Substitutions in a minibinder against a BadM/Rrf2 family regulator

The starting design was an 81-residue minibinder that lay with two helices against a BadM/Rrf2 family transcriptional regulator from Rhodothalassium salexigens. All structures and binding outcomes described here were inferred by computation, and none was measured.

Target sequence: MIKLPRKVAYVFEALVELARTAGSGPLASRALAERQQIPARYLEQALQRLVRDGILEGVRGPRGGYRLARRPDDIPLSAVVRATLEAEGESPDSPYETKSEIGAAVIQPLFLDLERSLMQRLGALTVADLVVRADQAGALAVVGRAHAGFKPMSAAAVPTS

Starting design: SIEGLSKAEIKMMKKFVKEEMDEIFDEMDEEARKAAEEEDEDEGEDAEERERRRREFMREKSQMLDMYFELWERLNEKLAQ

Here is the predicted structure of the unmutated complex.
């Protein structure tokens, strides 16, 4: 079963938060983690890798943290996934392990092809696309968010695959 | 099993789980620090073997961390009930 690690989801959420609050200054990893109700250090390795990759920049000092180093529409989701996997000691192209001849000759190639297709699709999506979807979801949610000034990004909320 | 635990017992377990995750974070941070120092020293097959072992170490620690995080999430869900 091809699945993105759970940490990838939390990293995506953090990047959406950073994109939506860019005008308010950097956010510490503690603030990002607290909003998601996860341990403060859970994101740190991935966020530091994203700084190394030029996706984030670190800001030192008591009001420091992280901010986007690139525009949201210049950050492919595939780059975020690669950084997260590598921070966890994974290779993005690692096949499942098998001792079977059929596993090695047939199933591993099939799974690698599917993983590459997933990464291709993620490469066609950006952080900006996630922000648009978050704005649309917020416009549909009425829990304390009936703020008249908020405008959805699109009236046609057709789900994408 | 957390099914029969009181809220006080669940909070105690959360503290223990956090302490375990903090130890894992410390081990991963130390390994990353060693890697940064070693990056400038040596190349070749010894460097490739060290990098392979580092990736395996990080993978094992990440798997342990994920196990504790799943327990952390279950404990939080129980407290919310």
């Amino acid at each position: 079963m091809i699945k993105l690690p759970r940490k990838v989801a939390y990293v995506f959420e953090a990047l959406v938060e950073l994109a939506r609050t860019a005008g308010s200054g950097p956010l510490a990893s503690r603030a990002l983690a607290e909003r998601q109700q996860i341990p403060a250090r859970y994101l740190e390795q991935a966020l530091q890798r994203l700084v190394r990759d030029g996706i984030l920049e670190g800001v030192r000092g008591p009001r420091g943290g992280y901010r986007l180093a690139r525009r949201p529409d210049d950050i492919p989701l595939s780059a975020v996934v690669r950084a997260t996997l590598e921070a966890e000691g994974e290779s993005p192209d690692s096949p499942y392990e098998t001792k079977s001849e059929i596993g090695a000759a047939v199933i591993q190639p099939l799974f690698l092809d599917l993983e590459r297709s997933l990464m291709q699709r993620l490469g066609a999506l950006t952080v900006a696309d996630l922000v648009v979807r978050a704005d649309q979801a917020g416009a549909l949610a009425v829990v304390g968010r009936a703020h008249a000034g908020f405008k959805p990004m699109s009236a046609a909320a057709v789900p994408t695959s | 099993s957390i099914e029969g635990l009181s809220k006080a017992e669940i909070k105690m377990m959360k503290k223990f789980v956090k302490e375990e995750m903090d130890e894992i974070f410390d081990e991963m941070d130390e390994e990353a620090r060693k890697a940064a120092e070693e990056e400038d020293e040596d190349e070749g097959e010894d460097a490739e073997e060290r990098e392979r072992r580092r990736r395996e170490f990080m993978r094992e620690k990440s798997q342990m961390l994920d196990m504790y995080f799943e327990l952390w999430e279950r404990l939080n869900e129980k407290l919310a009930q």

On the binder's first helix, D22, D26 and D29 formed salt bridges with target R41, while M21 rested on target P39 and F25 on target R41 and Y42. On the second helix, F69 lay among target Y10, I38, P39 and Y42, flanked by binder L65 and W72. Polar contacts joined binder D66 to target Y42, binder E73 to target R6 and Y10, and binder R59 and S62 to the backbone of target E88.

Trial 1. Substituting D to M at position 29 was predicted to impair binding relative to the starting design, the initial running best. The aspartate had formed a salt bridge with target R41 and a hydrogen bond with target Q45. Uncharged methionine cannot make that salt bridge, which may explain the loss, although the variant could not be placed reliably on the target.

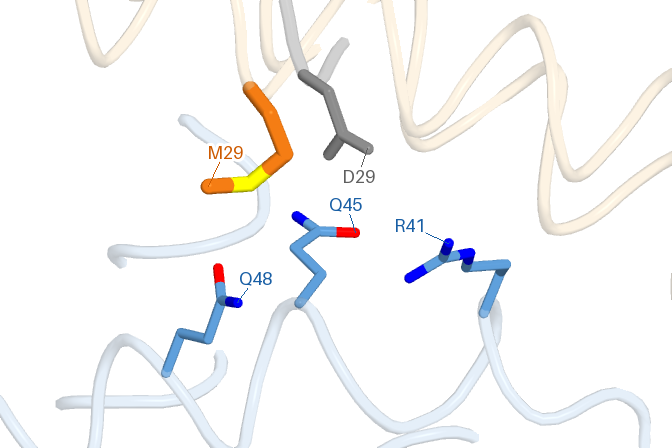
D to M at position 29 beside target R41, Q45 and Q48, with the old side chain gray, the new one orange and target residues blue. Each close-up shows one of several predicted models, with close polar atoms joined by dashes; only those that persist from model to model count as bonds in the text.

Trial 2. With E to W at position 70 and W to M at position 72, predicted binding was much weaker. On the second helix, E70 had only grazed target R6, whereas W72 had rested against target P39. The pair removed a negative charge near an arginine and a broad ring from a proline. The modelled complex was uncertain, and this trial could not separate the two effects.

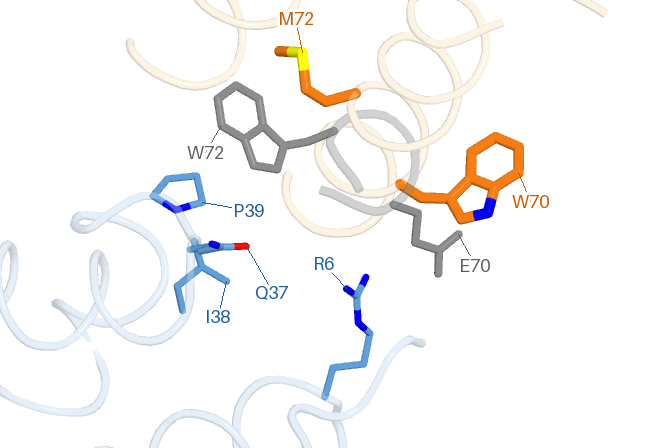
E to W at position 70 and W to M at position 72, with target R6, Q37, I38 and P39.

Trial 3. The combination of M to W at position 21 and E to L at position 70 was far inferior by the score. Binder M21 had lain against target P39, where a rigid tryptophan might fit less easily than a flexible methionine. Position 70 again lost its charge near target R6. No dependable binding arrangement emerged, and neither substitution could be blamed individually.

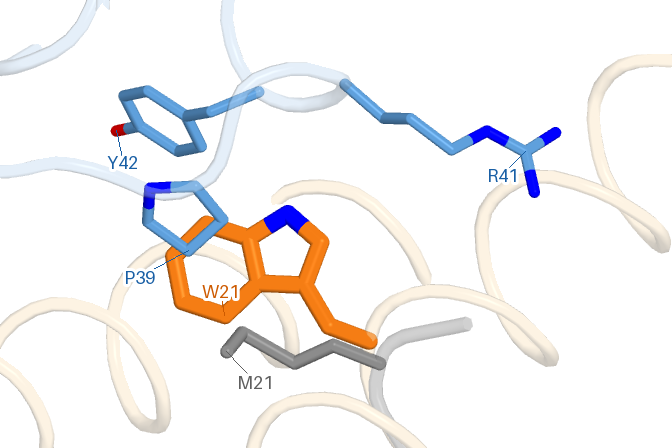
M to W at position 21, with target P39, R41 and Y42.

Trial 4. Changing M to Y at position 58 left predicted binding about the same, and the running best was retained. Both side chains merely brushed target Q45, A87, E88 and G89. This second-helix position appeared too peripheral for an aromatic ring to add much.

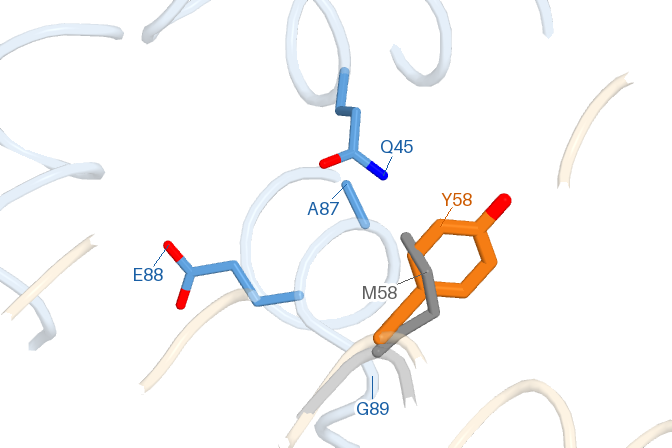
M to Y at position 58, with target Q45, A87, E88 and G89.

Trial 5. On its own, W to M at position 72 was predicted to impair binding. Aromatic faces stack well against proline rings, and methionine probably covered target P39 less effectively, although its placement was unresolved. The loss was smaller than in trial 2, suggesting that the substitution at position 70 had added to the penalty there.

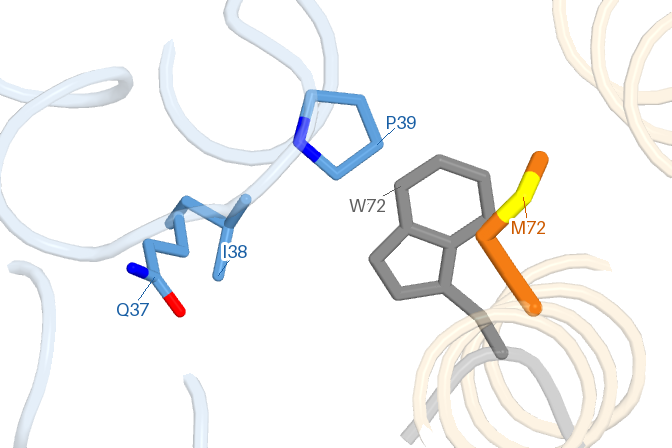
W to M at position 72, with target Q37, I38 and P39.

Trial 6. Predicted binding was much weaker after F to W at position 69. The phenylalanine had occupied the middle of the interface, surrounded by target Y10, I38, P39 and Y42. The model gave no trustworthy position for the variant, but a plausible inference was that this nonpolar recess had too little room for the larger ring system.

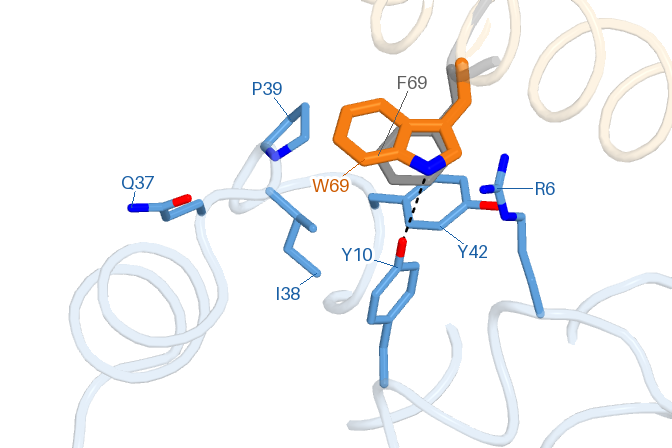
F to W at position 69, with target R6, Y10, Q37, I38, P39 and Y42.

Trial 7. A design carrying D to A at position 22 and W to F at position 72 was inferior by the score. Alanine could not keep the salt bridge from binder D22 to target R41, and phenylalanine offered target P39 a smaller aromatic surface. Either could have mattered, and the complex was too uncertain to show the new contacts.

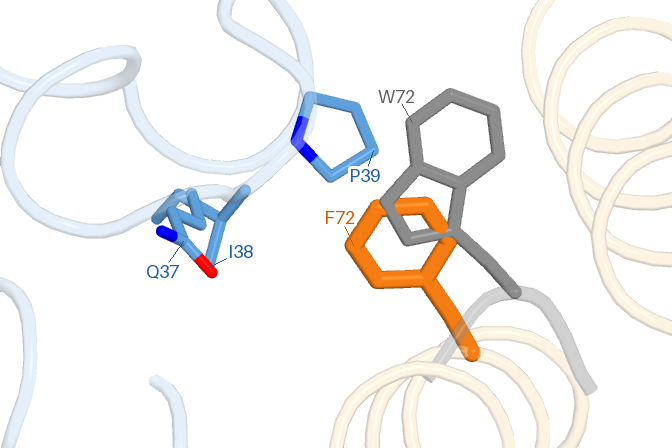
W to F at position 72, with target Q37, I38 and P39.

Trial 8. The substitution R to K at position 59 made no appreciable difference to predicted binding and was not carried forward. Lysine preserved the positive charge, the contact with target E90 and the hydrogen bond to target E88, which joined the two backbones and so needed no particular side chain. Binder R55 gained a hydrogen bond to the backbone of target E90, without evident benefit.

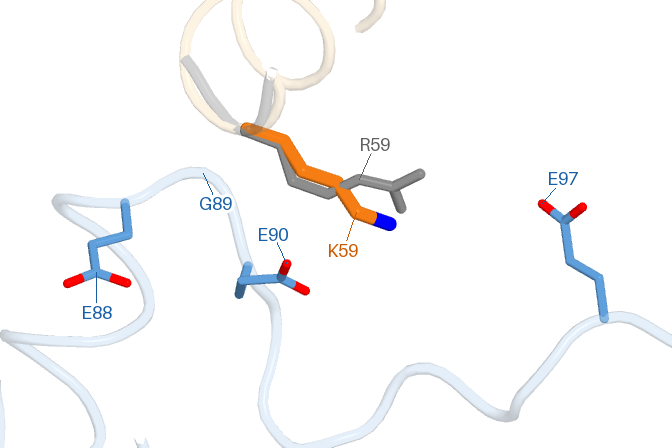
R to K at position 59, with target E88, G89, E90 and E97.

Trial 9. With D to E at position 22, the design was essentially level with the running best by the score and did not replace it. The longer glutamate still formed a salt bridge with target R41, and binder F69 picked up contact with target R6. The charge at position 22 seemed to matter more than its exact reach.

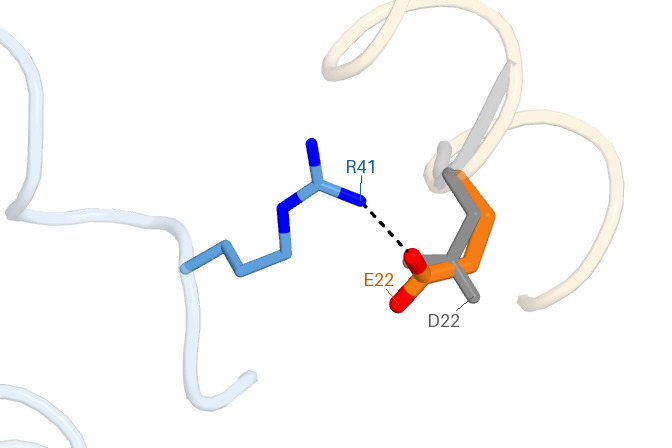
D to E at position 22, with target R41.

Trial 10. Substituting L to F at position 65 was predicted to impair binding. The leucine had sat against target Y42, one helical turn from binder F69. A larger, flat ring may have crowded this spot, though the variant yielded no reliable complex in which to check.

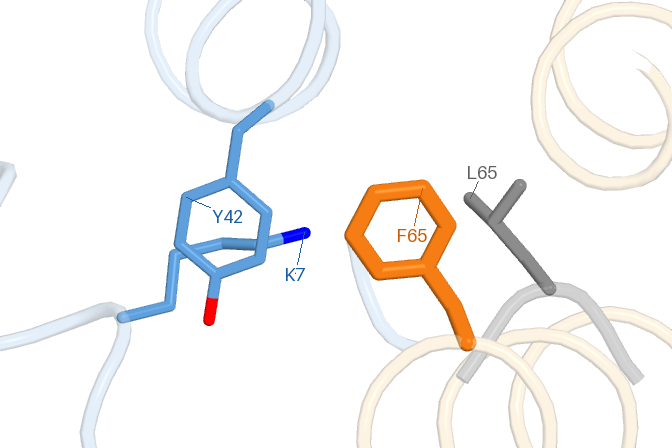
L to F at position 65, with target K7 and Y42.

Trial 11. Predicted binding was stronger with F to L at position 25, and this design became the running best. Phenylalanine had touched target R41 and Y42, whereas leucine kept only the R41 contact. Elsewhere, binder D66 gained a salt bridge with target K7, while binder D29 came near the like-charged target E44. The smaller side chain may have let the helices settle more favorably, but the mixed contact changes did not fully explain the gain.

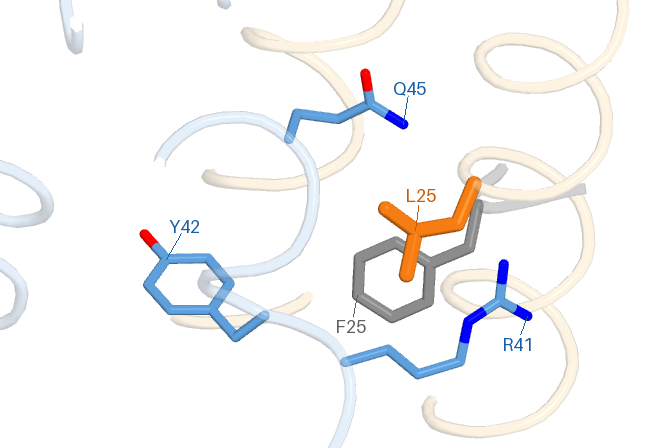
F to L at position 25, with target R41, Y42 and Q45.

Trial 12. Introducing W to I at position 72 into the new running best made it far inferior by the score. The binder's placement became uncertain. Short, branched isoleucine presumably could not cover target P39 as tryptophan had, consistent with the losses in the designs carrying methionine or phenylalanine here.

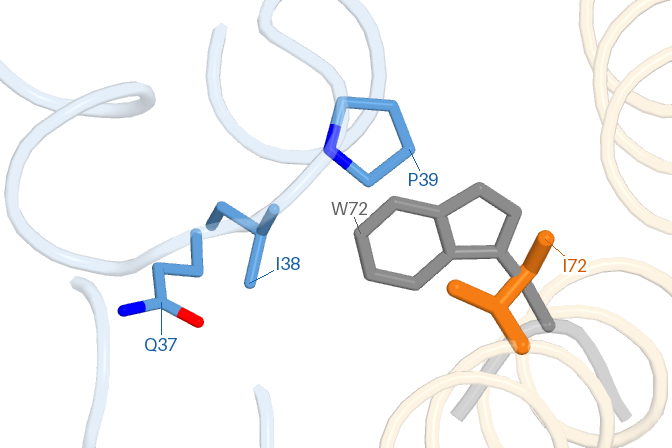
W to I at position 72, with target Q37, I38 and P39.

Trial 13. After D to Y at position 22, predicted binding was weaker. Tyrosine lay against target P39 and R41 and hydrogen-bonded to the backbone of target A40 and R41, but the salt bridge was gone. Neighboring contacts shifted, and binder R59 lost its backbone hydrogen bond to target E88. Together with the alanine and glutamate variants, this suggested that a negative charge here was worth more than added surface.

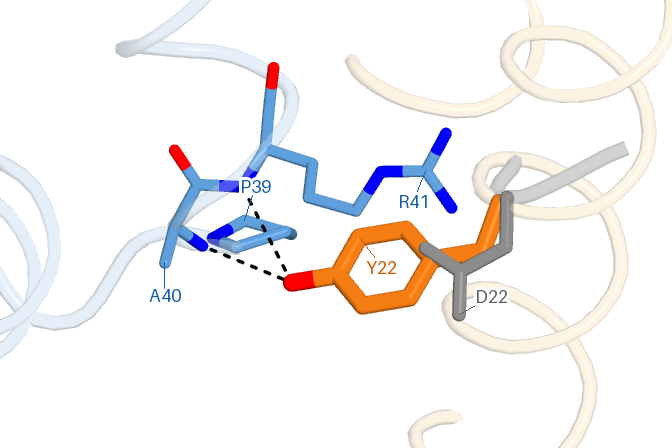
D to Y at position 22, with target P39, A40 and R41.

Trial 14. The substitution N to R at position 76 was predicted to improve binding and joined L25 in the running best. Asparagine had made no persistent contact with the target. Arginine reached from the second helix to hydrogen-bond with the backbone of target Q37. Its length and hydrogen-bond donors probably suited an exposed carbonyl in this loop.

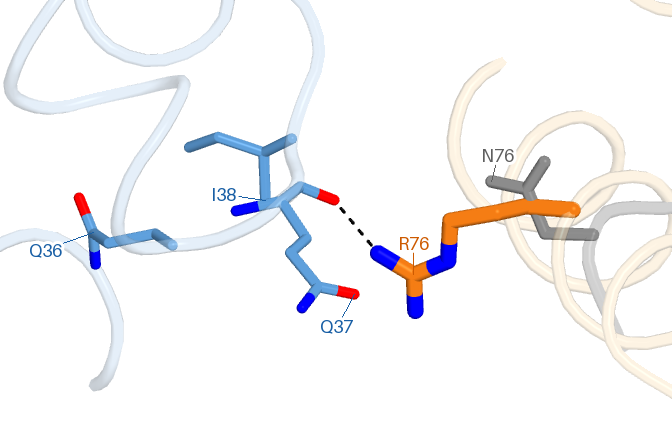
N to R at position 76, with target Q36, Q37 and I38.

Trial 15. Together, S to Q at position 62 and E to V at position 73 gave a design superior by the score, and both were kept. Serine had touched target E88, whereas glutamine hydrogen-bonded to target Q45. Valine replaced the glutamate's salt bridge to target R6 and hydrogen bond to target Y10 with nonpolar contact against both. Binder M21, L25 and F69 gained contacts with target Y42, Q45 and R6, respectively. Binder M28 and D29 lost theirs with target Q45, and D29 no longer lay near target E44. Closer packing may have helped, but neither substitution was tested alone.

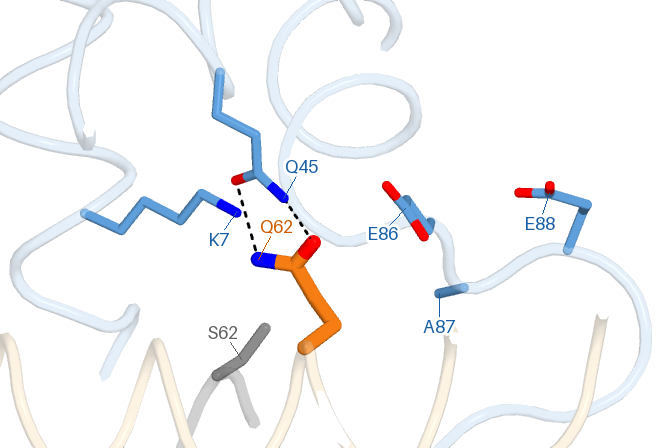
S to Q at position 62, with target K7, Q45, E86, A87 and E88.

The overall best design carried L25, Q62, V73 and R76. Its interface was modelled with confidence, and its predicted binding was much stronger than that of the starting design.

Final design: SIEGLSKAEIKMMKKFVKEEMDEILDEMDEEARKAAEEEDEDEGEDAEERERRRREFMREKQQMLDMYFELWVRLREKLAQ

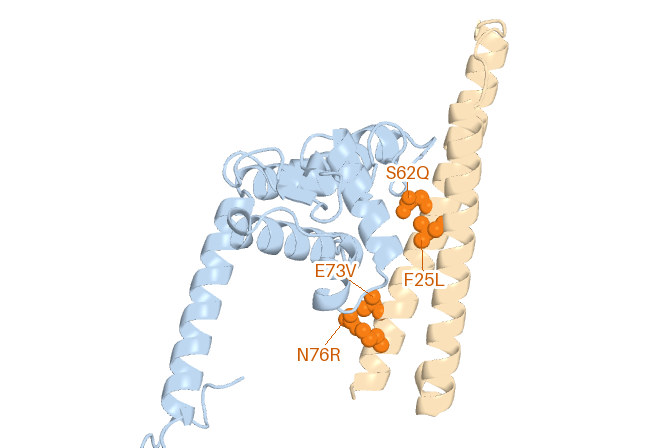
The whole final complex, with the target pale blue, the binder pale orange and side chains that differ from the start as orange spheres.

For this target, the predictions favored a closely fitted nonpolar core: binder F69 among target Y10, I38, P39 and Y42, W72 over the Q37 to P39 loop, and the moderately sized M21, L25 and L65 alongside. Around it they favored acidic side chains, with binder D22, D26 and D29 facing target R41, D66 facing target K7, and E70 and E77 facing target R6. At the edges they favored a long hydrogen-bond donor at position 76, reaching target Y10 and the Q36 and Q37 backbone, and the pairing of polar Q62 at target Q45 with small, nonpolar V73 at target R6 and Y10. They disfavored larger rings at positions 65 and 69, smaller replacements for W72, and loss of negative charge at positions 22, 29 and possibly 70.